# Mutating a nanobody against Cse2

Our target is the CRISPR-associated protein Cse2 from Thalassospira: MTLTDIIPKLASHLGGLPLGDLAELRRQQVKGPGAPAFWRLASQYGFLHQPVEPWVAITKIMAILTPRAAQGDAGSLHSRSYPLGRALCDGGQSGWVSGANAMPVFSEARLARLIALPFNRRAEGLERAVRMIANKRDKNIGIDCFDIANLLLSDDPSHIQKLSKAYYGRLDAATNPKGN

Our starting binder is this nanobody: QVQLVESGGGLVQAGDSLRLSCAASGRTSYYYVMGWFRQALGKEREFVAVIEWYGGSTYYTDSVKGRFTISRDNAKNTVYLQMNSLKPEDTAVYYCARDLDFDTKRGRFPEDNVYWGQGTQVTVSS

The two are predicted to dock like this:
Amino acid sequence: MTLTDIIPKLASHLGGLPLGDLAELRRQQVKGPGAPAFWRLASQYGFLHQPVEPWVAITKIMAILTPRAAQGDAGSLHSRSYPLGRALCDGGQSGWVSGANAMPVFSEARLARLIALPFNRRAEGLERAVRMIANKRDKNIGIDCFDIANLLLSDDPSHIQKLSKAYYGRLDAATNPKGN
Amino acid sequence: QVQLVESGGGLVQAGDSLRLSCAASGRTSYYYVMGWFRQALGKEREFVAVIEWYGGSTYYTDSVKGRFTISRDNAKNTVYLQMNSLKPEDTAVYYCARDLDFDTKRGRFPEDNVYWGQGTQVTVSS
């Protein structure tokens, strides 16, 4: 399986995990050896032979974003139509207030610090970022989980650039409503 | 920056074998896909074979299944394409490629940020 197959299936499976397994994934250390719940996922979804460190971080960060409440179908965590950078700006919230004084949920200063991190520190920075939006996001709005995986698996500058483009695209749309 | 250097192309007769090599240098990544695409004269570049680097899963276009084998040597950062039972329709420029991901259902890279080699010519005469 490639990321195209793994990430959507993983996102869907996390939504159905027992709360204890989900909590176990969330409390992993991003550079740690992986919890038992991690190794069961790695075996089931075809990343058992992948580098452990980035995949522990991916599963942890996706688990943080996965709702804890079992309120029936909350919608998928993963949606290709909602970039992570947009969610950092508007919090993944349908009711996020727009206008000249729109305030990003994850501030521009925090974004600047995240994108300036060296690649080997990106997992810690991204964990902090997603924790700021996890309890605020609308559970019916998915997030593009490929952005999470790409940021943690590759140091190609295009992934950081995509994050910034989506963030500032959302902020610009909020502060300059279409009329020009 | 990723640099890809192909070798092993040439002129052969139908039924012969060739082995292509592609050595990668530059950025390290925790995950990527490498493989081979080919472009025959007057045609679009098409997927031939890819390997998911760390897990070792392989994917082939239907016309080469059973004849071509993709493999990798992690220590040399090199991907290989063993081409057996070559046919005239296999004549093309063969490009090594690397990307973060590959869409196995559509037979293509999901984004356009692919690293390409210079290409190596394979010509199969009847």

The site brings together the target's N-terminus, M1 to D5, a patch around Q50 and P51, and a stretch from N150 to H159 that includes the acidic D155 and D156. Numbering runs sequentially along each chain, with no antibody scheme. Every structure and every effect on binding you'll hear about is a computational prediction, with nothing measured. Each round mutates the best nanobody so far, which we'll call the template.

Round 1. We begin with S57G in CDR2, plus F102N and D103P in CDR3. The F102 backbone hydrogen-bonds to target T2 and T4, while S57 and D103 only graze target M1 and T4, respectively. The calculation strongly disfavors the trio. No reliable pose emerges; proline may distort the loop, but we can't separate the three effects.

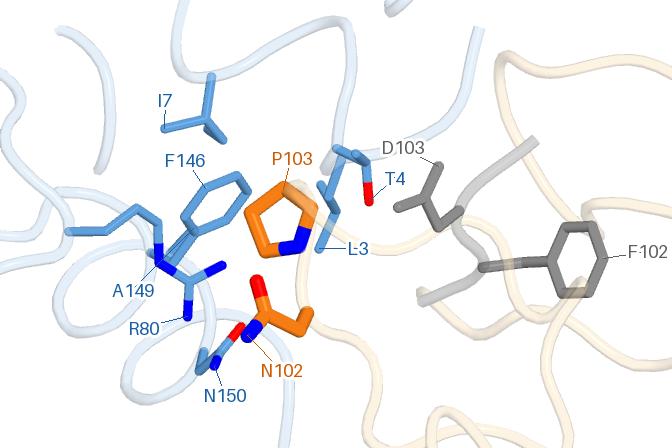
F102N and D103P laid onto the template's pose near target L3, T4 and N150, with old side chains gray, new ones orange and target residues blue. Dashes in these pictures mark polar contacts in a single prediction; the discussion ignores those that don't recur across predictions.

Round 2. Next comes Y54I, in CDR2, where the tyrosine rests against target Q50 and P51. Binding is predicted to weaken sharply. The nanobody can't be placed with confidence, which suggests that branched isoleucine is a poor substitute for a flat ring against proline.

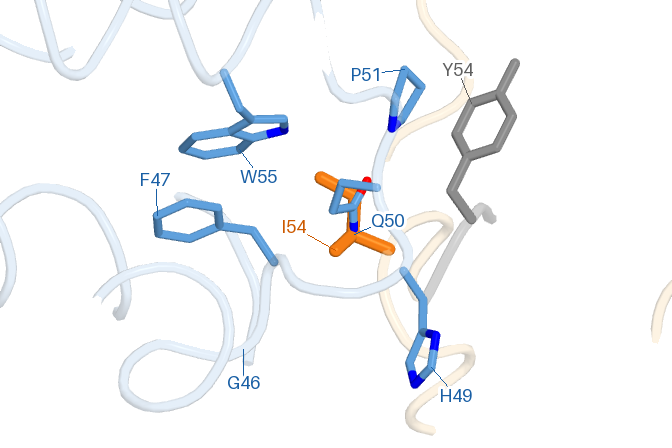
Y54I laid onto the template's pose, beside target H49, Q50 and P51.

Round 3. Now take D101V, in CDR3. The aspartate hydrogen-bonds to target T2 and T4 and to the backbone of L3 and T4. This mutation is heavily disfavored by the calculation, leaving no dependable pose. Aspartate suits the exposed backbone amides at the start of a helix, and valine's side chain can't accept those bonds, which probably explains the loss.

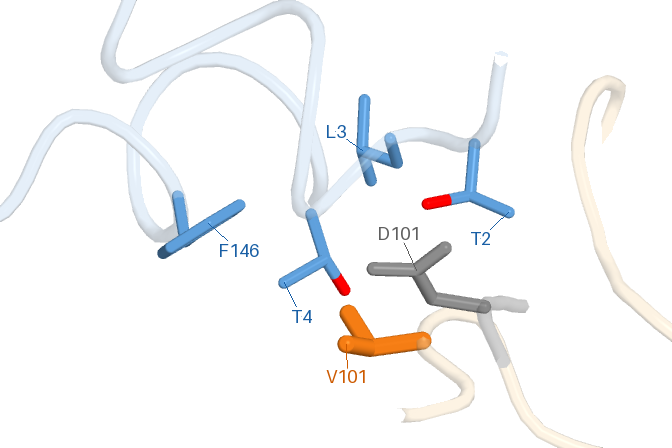
D101V with target T2, L3, T4 and F146.

Round 4. We pair Y31S in CDR1 with E111S in CDR3. Y31 lies against target L3, Q50 and L153 and hydrogen-bonds to the L3 backbone; E111 just brushes target R80 and N150. The prediction is much weaker binding, with no trustworthy pose. Losing the well-connected tyrosine is the likelier cause, though this pair can't prove it.

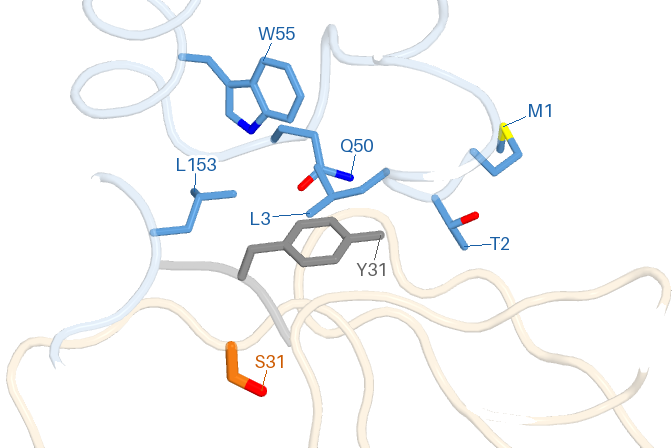
Y31S with target L3, Q50 and L153.

Round 5. Here we have G55R in CDR2 and L100G in CDR3. G55 scarcely reaches target H49 and Q50, whereas L100 sits against target N150 and S154. Together they are strongly disfavored by the calculation, and the pose is uncertain. Arginine might crowd its neighbors, or glycine might cost CDR3 both packing and stiffness.

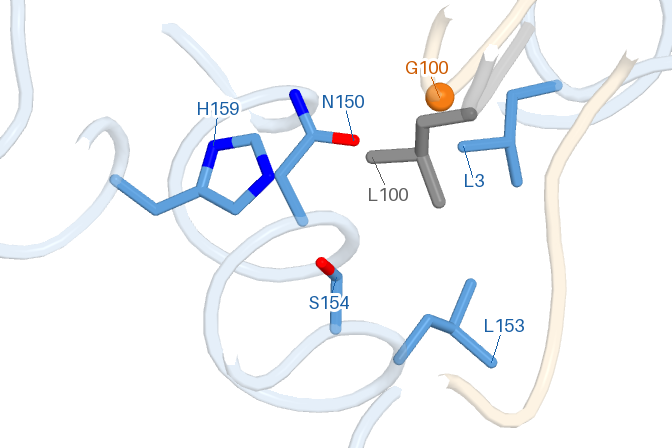
L100G with target N150, S154 and H159.

Round 6. What about L100E with D103P? Again, the leucine contacts target N150 and S154, and the aspartate skims target T4. The pair is predicted to weaken binding greatly, and no convincing pose results. Both variants carrying D103P have fared badly, but neither tests it alone.

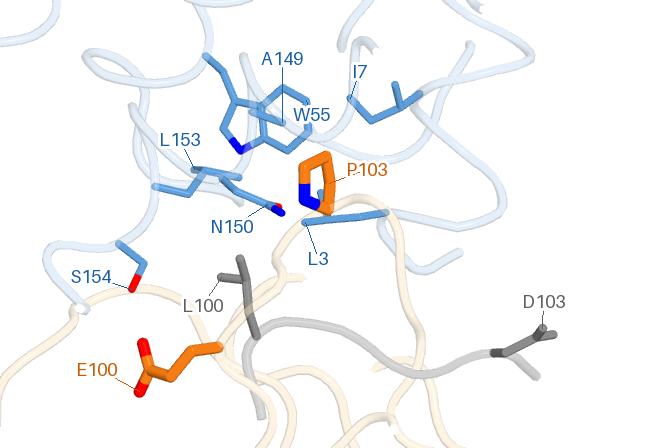
L100E and D103P laid onto the template's pose, near target L3, N150 and S154.

Round 7. Y31N, by itself, replaces the ring that spans target L3, Q50 and L153. The calculation disfavors it by a wide margin and finds no reliable placement. Now position 31 is isolated: asparagine can form hydrogen bonds, but is probably too short to bridge these three parts of the site.

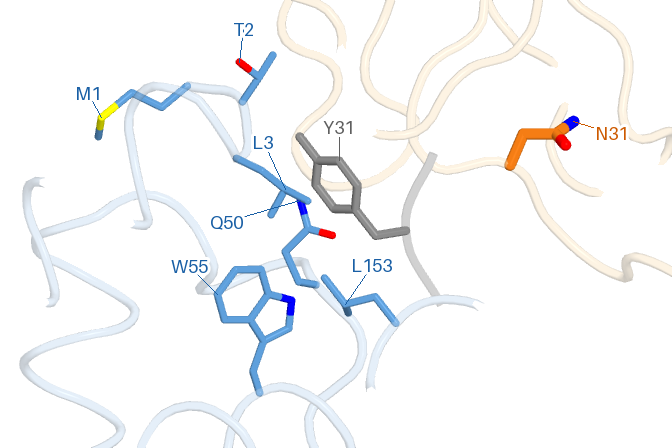
Y31N laid onto the template's pose, among target L3, Q50 and L153.

Round 8. We combine S29D in CDR1 with L100H and P110L in CDR3. S29 hydrogen-bonds to the backbone of target L153, L100 leans on target N150 and S154, and P110 grazes target T4. The set is predicted to strengthen binding and becomes the template. D29 hydrogen-bonds to target S154 and the D155 backbone. H100 contacts target L3, N150 and H159, with a hydrogen bond to N150, while L110 stays peripheral. Binder R27 switches its salt bridge from target D155 to D156. The new polar contacts plausibly help, though no single mutation earns the credit.

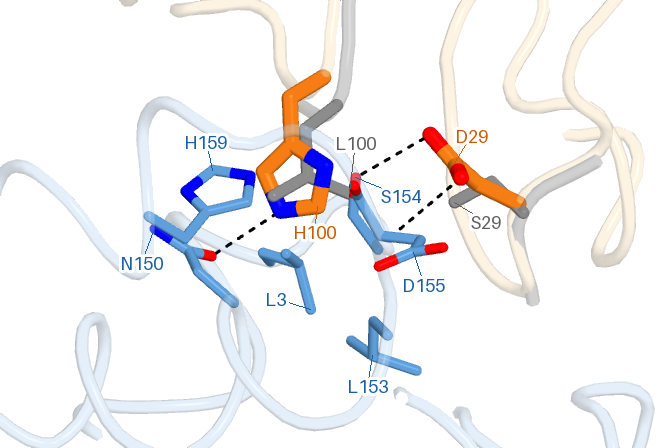
L100H and S29D with target N150, S154, D155 and H159.

Round 9. Y31I, G55T and Y115N change all three CDRs. Y31 now meets target T2 as well as L3, Q50 and L153; G55 hardly touches target H49 and Q50, and Y115 only brushes target D156. Predicted binding weakens drastically, and we have no credible pose. That fits a need for tyrosine at 31, although the other mutations may contribute.

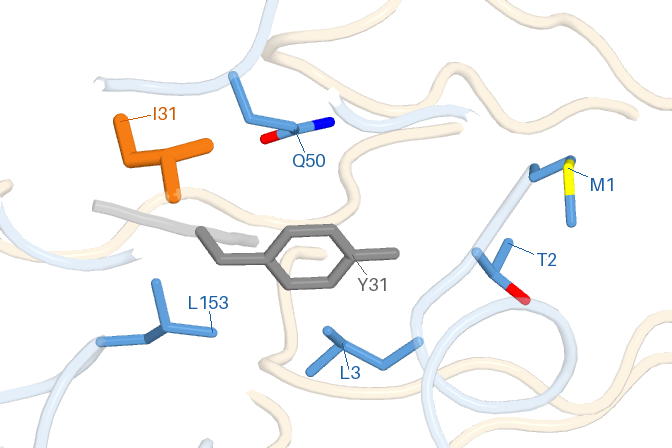
Y31I laid onto the template's pose, near target T2, L3, Q50 and L153.

Round 10. Consider D29F, D101Q and F102W. D29 hydrogen-bonds to target S154 and D155, D101 does so to target T4, and F102 lightly touches target T2 and T4. The combination is strongly disfavored by the calculation, with no dependable pose. Replacing two short hydrogen-bond acceptors may be responsible, as may the added bulk.

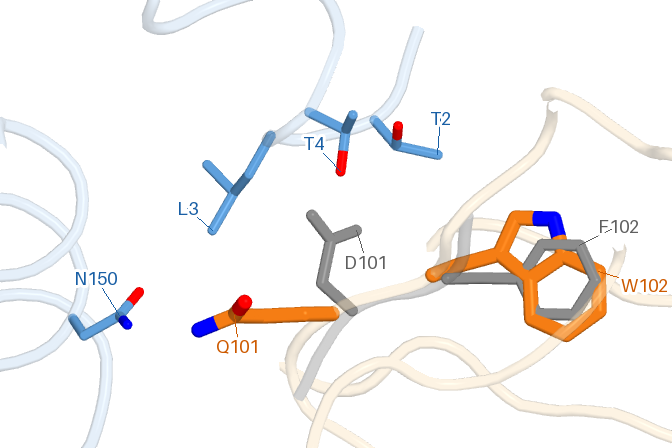
D101Q and F102W laid onto the template's pose, by target T2, L3 and T4.

Round 11. L110P restores the original proline, where leucine only skims target T4. The calculation favors it, so we carry it forward. P110 has no persistent target contact, but binder D101 gains a hydrogen bond to target T2, and binder Y59 settles against target M1, while binder H100 lets go of target N150. Proline may act by shaping the loop. The gain in round 8 therefore probably came from S29D, L100H or both.

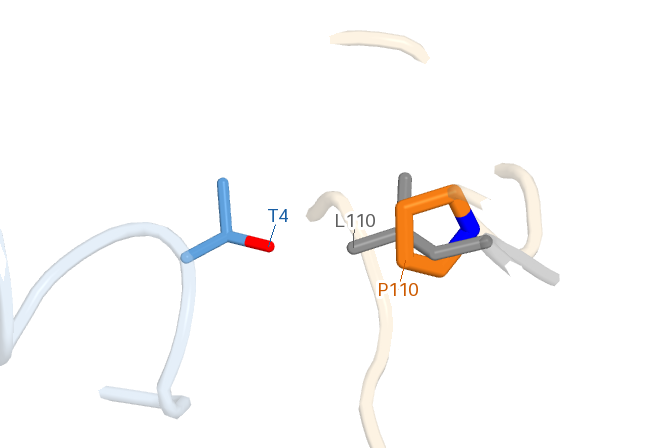
L110P with target T4.

Round 12. Now we try D29S with E111G. D29 bonds to target S154 and D155, and in this template E111 forms a salt bridge with target R80. Binding is predicted to weaken. S29 returns to bonding the target L153 backbone, and G111 loses the bridge. Either loss could matter.

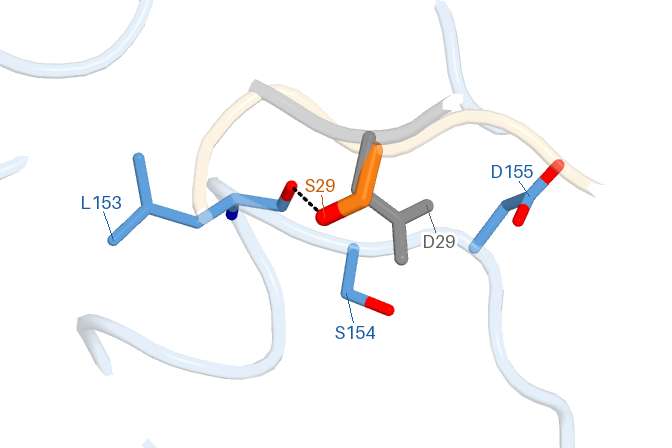
D29S with target L153, S154 and D155.

Round 13. G55Y puts a ring where glycine just brushes target Q50. The calculation disfavors it. Y55 does reach target H49, but binder D101 loses its hydrogen bond to target T2 and its packing against T4. Perhaps the extra bulk disturbs CDR2 or the way the nanobody sits.

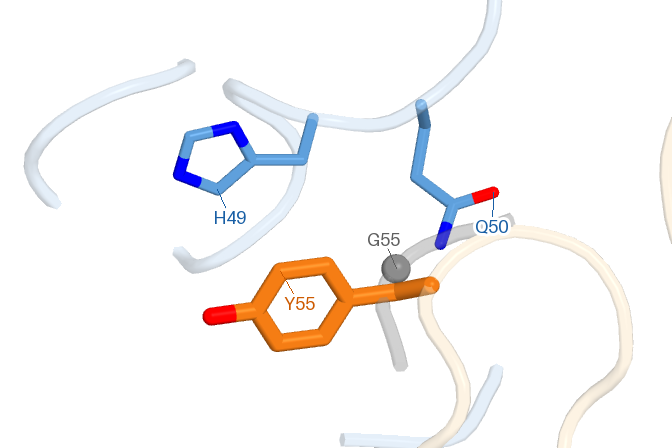
G55Y with target H49 and Q50.

Round 14. T104I, in CDR3, replaces a threonine that hydrogen-bonds to target D5. Predicted binding is essentially unchanged, and the template stays. Isoleucine lies against target M1 and T2, while binder Y59 loses its packing with both, so this looks like an even trade.

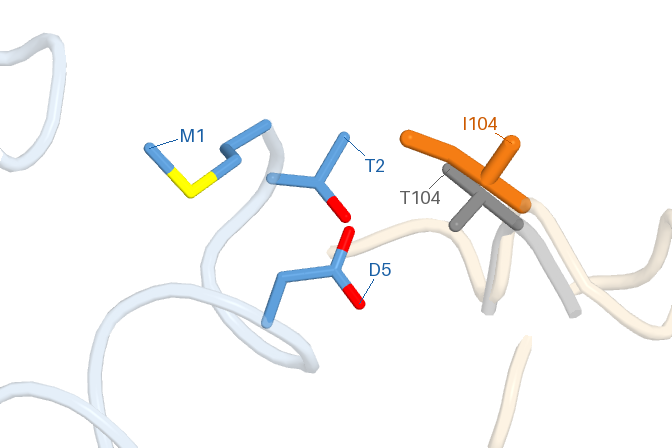
T104I with target M1, T2 and D5.

Round 15. D99S and E111D both sit in CDR3. D99 has no lasting target contact, and E111 has its salt bridge to target R80. The pair is favored by the calculation and gives us a new template. Neither new residue steadily contacts the target, though binder H100 regains its hydrogen bond to target N150. The contacts don't fully explain the gain. The bridge does seem dispensable, which points toward D29S as the problem in round 12.

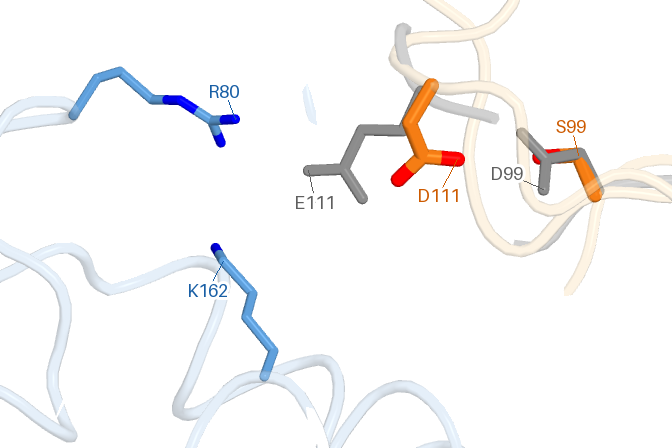
E111D and D99S with target R80 and K162.

Round 16. We revisit G55Y on this template, where glycine still only grazes target Q50. Once more, it is predicted to weaken binding. Y55 again meets target H49, and this time binder N113 loses a hydrogen bond to target D156. Seeing this on two templates suggests that glycine's small size or flexibility matters here.

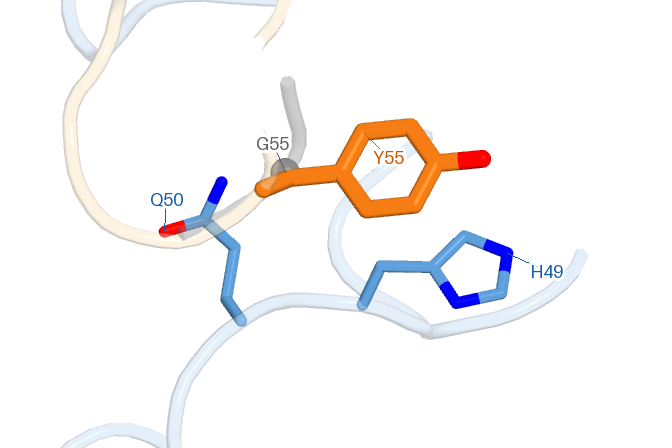
G55Y beside target H49 and Q50.

Round 17. F102Y adds a hydroxyl to a residue whose backbone hydrogen-bonds to target T2 and T4. The calculation shows no real preference, so we keep phenylalanine. Y102 retains only the T2 bond, while binder S57 gains one to the target M1 backbone. A position that works through its backbone can presumably tolerate a similar ring.

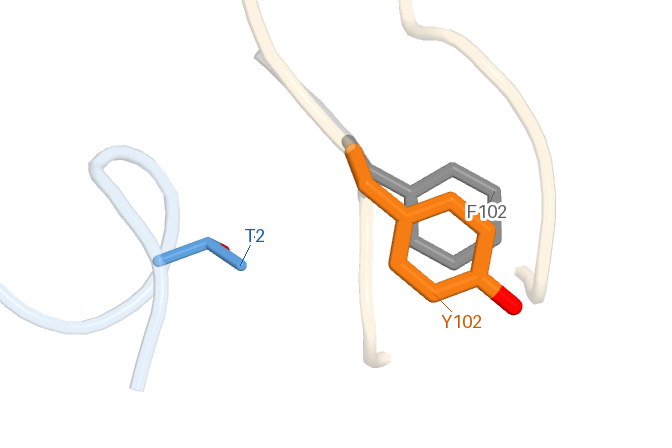
F102Y with target T2.

Our best design carries S29D, D99S, L100H and E111D, and is predicted to bind far more strongly than the start, with a confidently modelled interface: QVQLVESGGGLVQAGDSLRLSCAASGRTDYYYVMGWFRQALGKEREFVAVIEWYGGSTYYTDSVKGRFTISRDNAKNTVYLQMNSLKPEDTAVYYCARSHDFDTKRGRFPDDNVYWGQGTQVTVSS

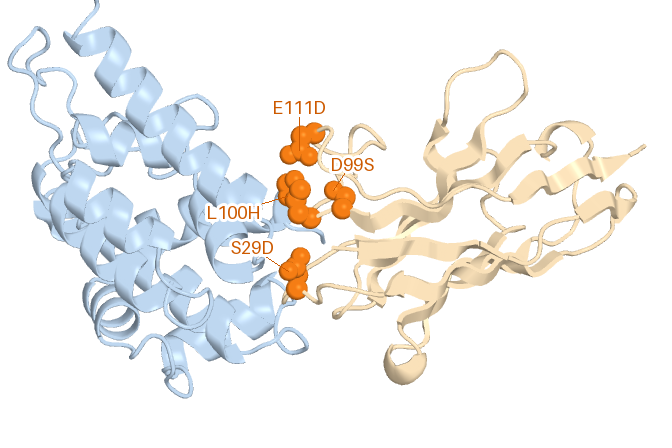
The whole final complex, with the target pale blue, the binder pale orange and side chains that differ from the start as orange spheres.

So what does this target want? The predictions favor binder tyrosines at 31, bridging target L3, Q50 and L153, and at 54, against target P51. They favor aspartate at 101 to grip the start of the target's first helix. Along target N150 to H159, they favor aspartate at binder 29 and histidine at 100, though neither was tested alone. Binder R27, Y30, E52 and Y59 also contribute contacts, but were never varied.

Behind the interface, the calculation prefers proline to leucine at 110, and favors serine 99 with aspartate 111 as a pair. It tolerates F102Y and T104I. It argues against replacing the rings at 31 and 54 with smaller side chains, putting a hydrophobic residue at 101, adding bulk at glycine 55 and, less certainly, placing proline at 103.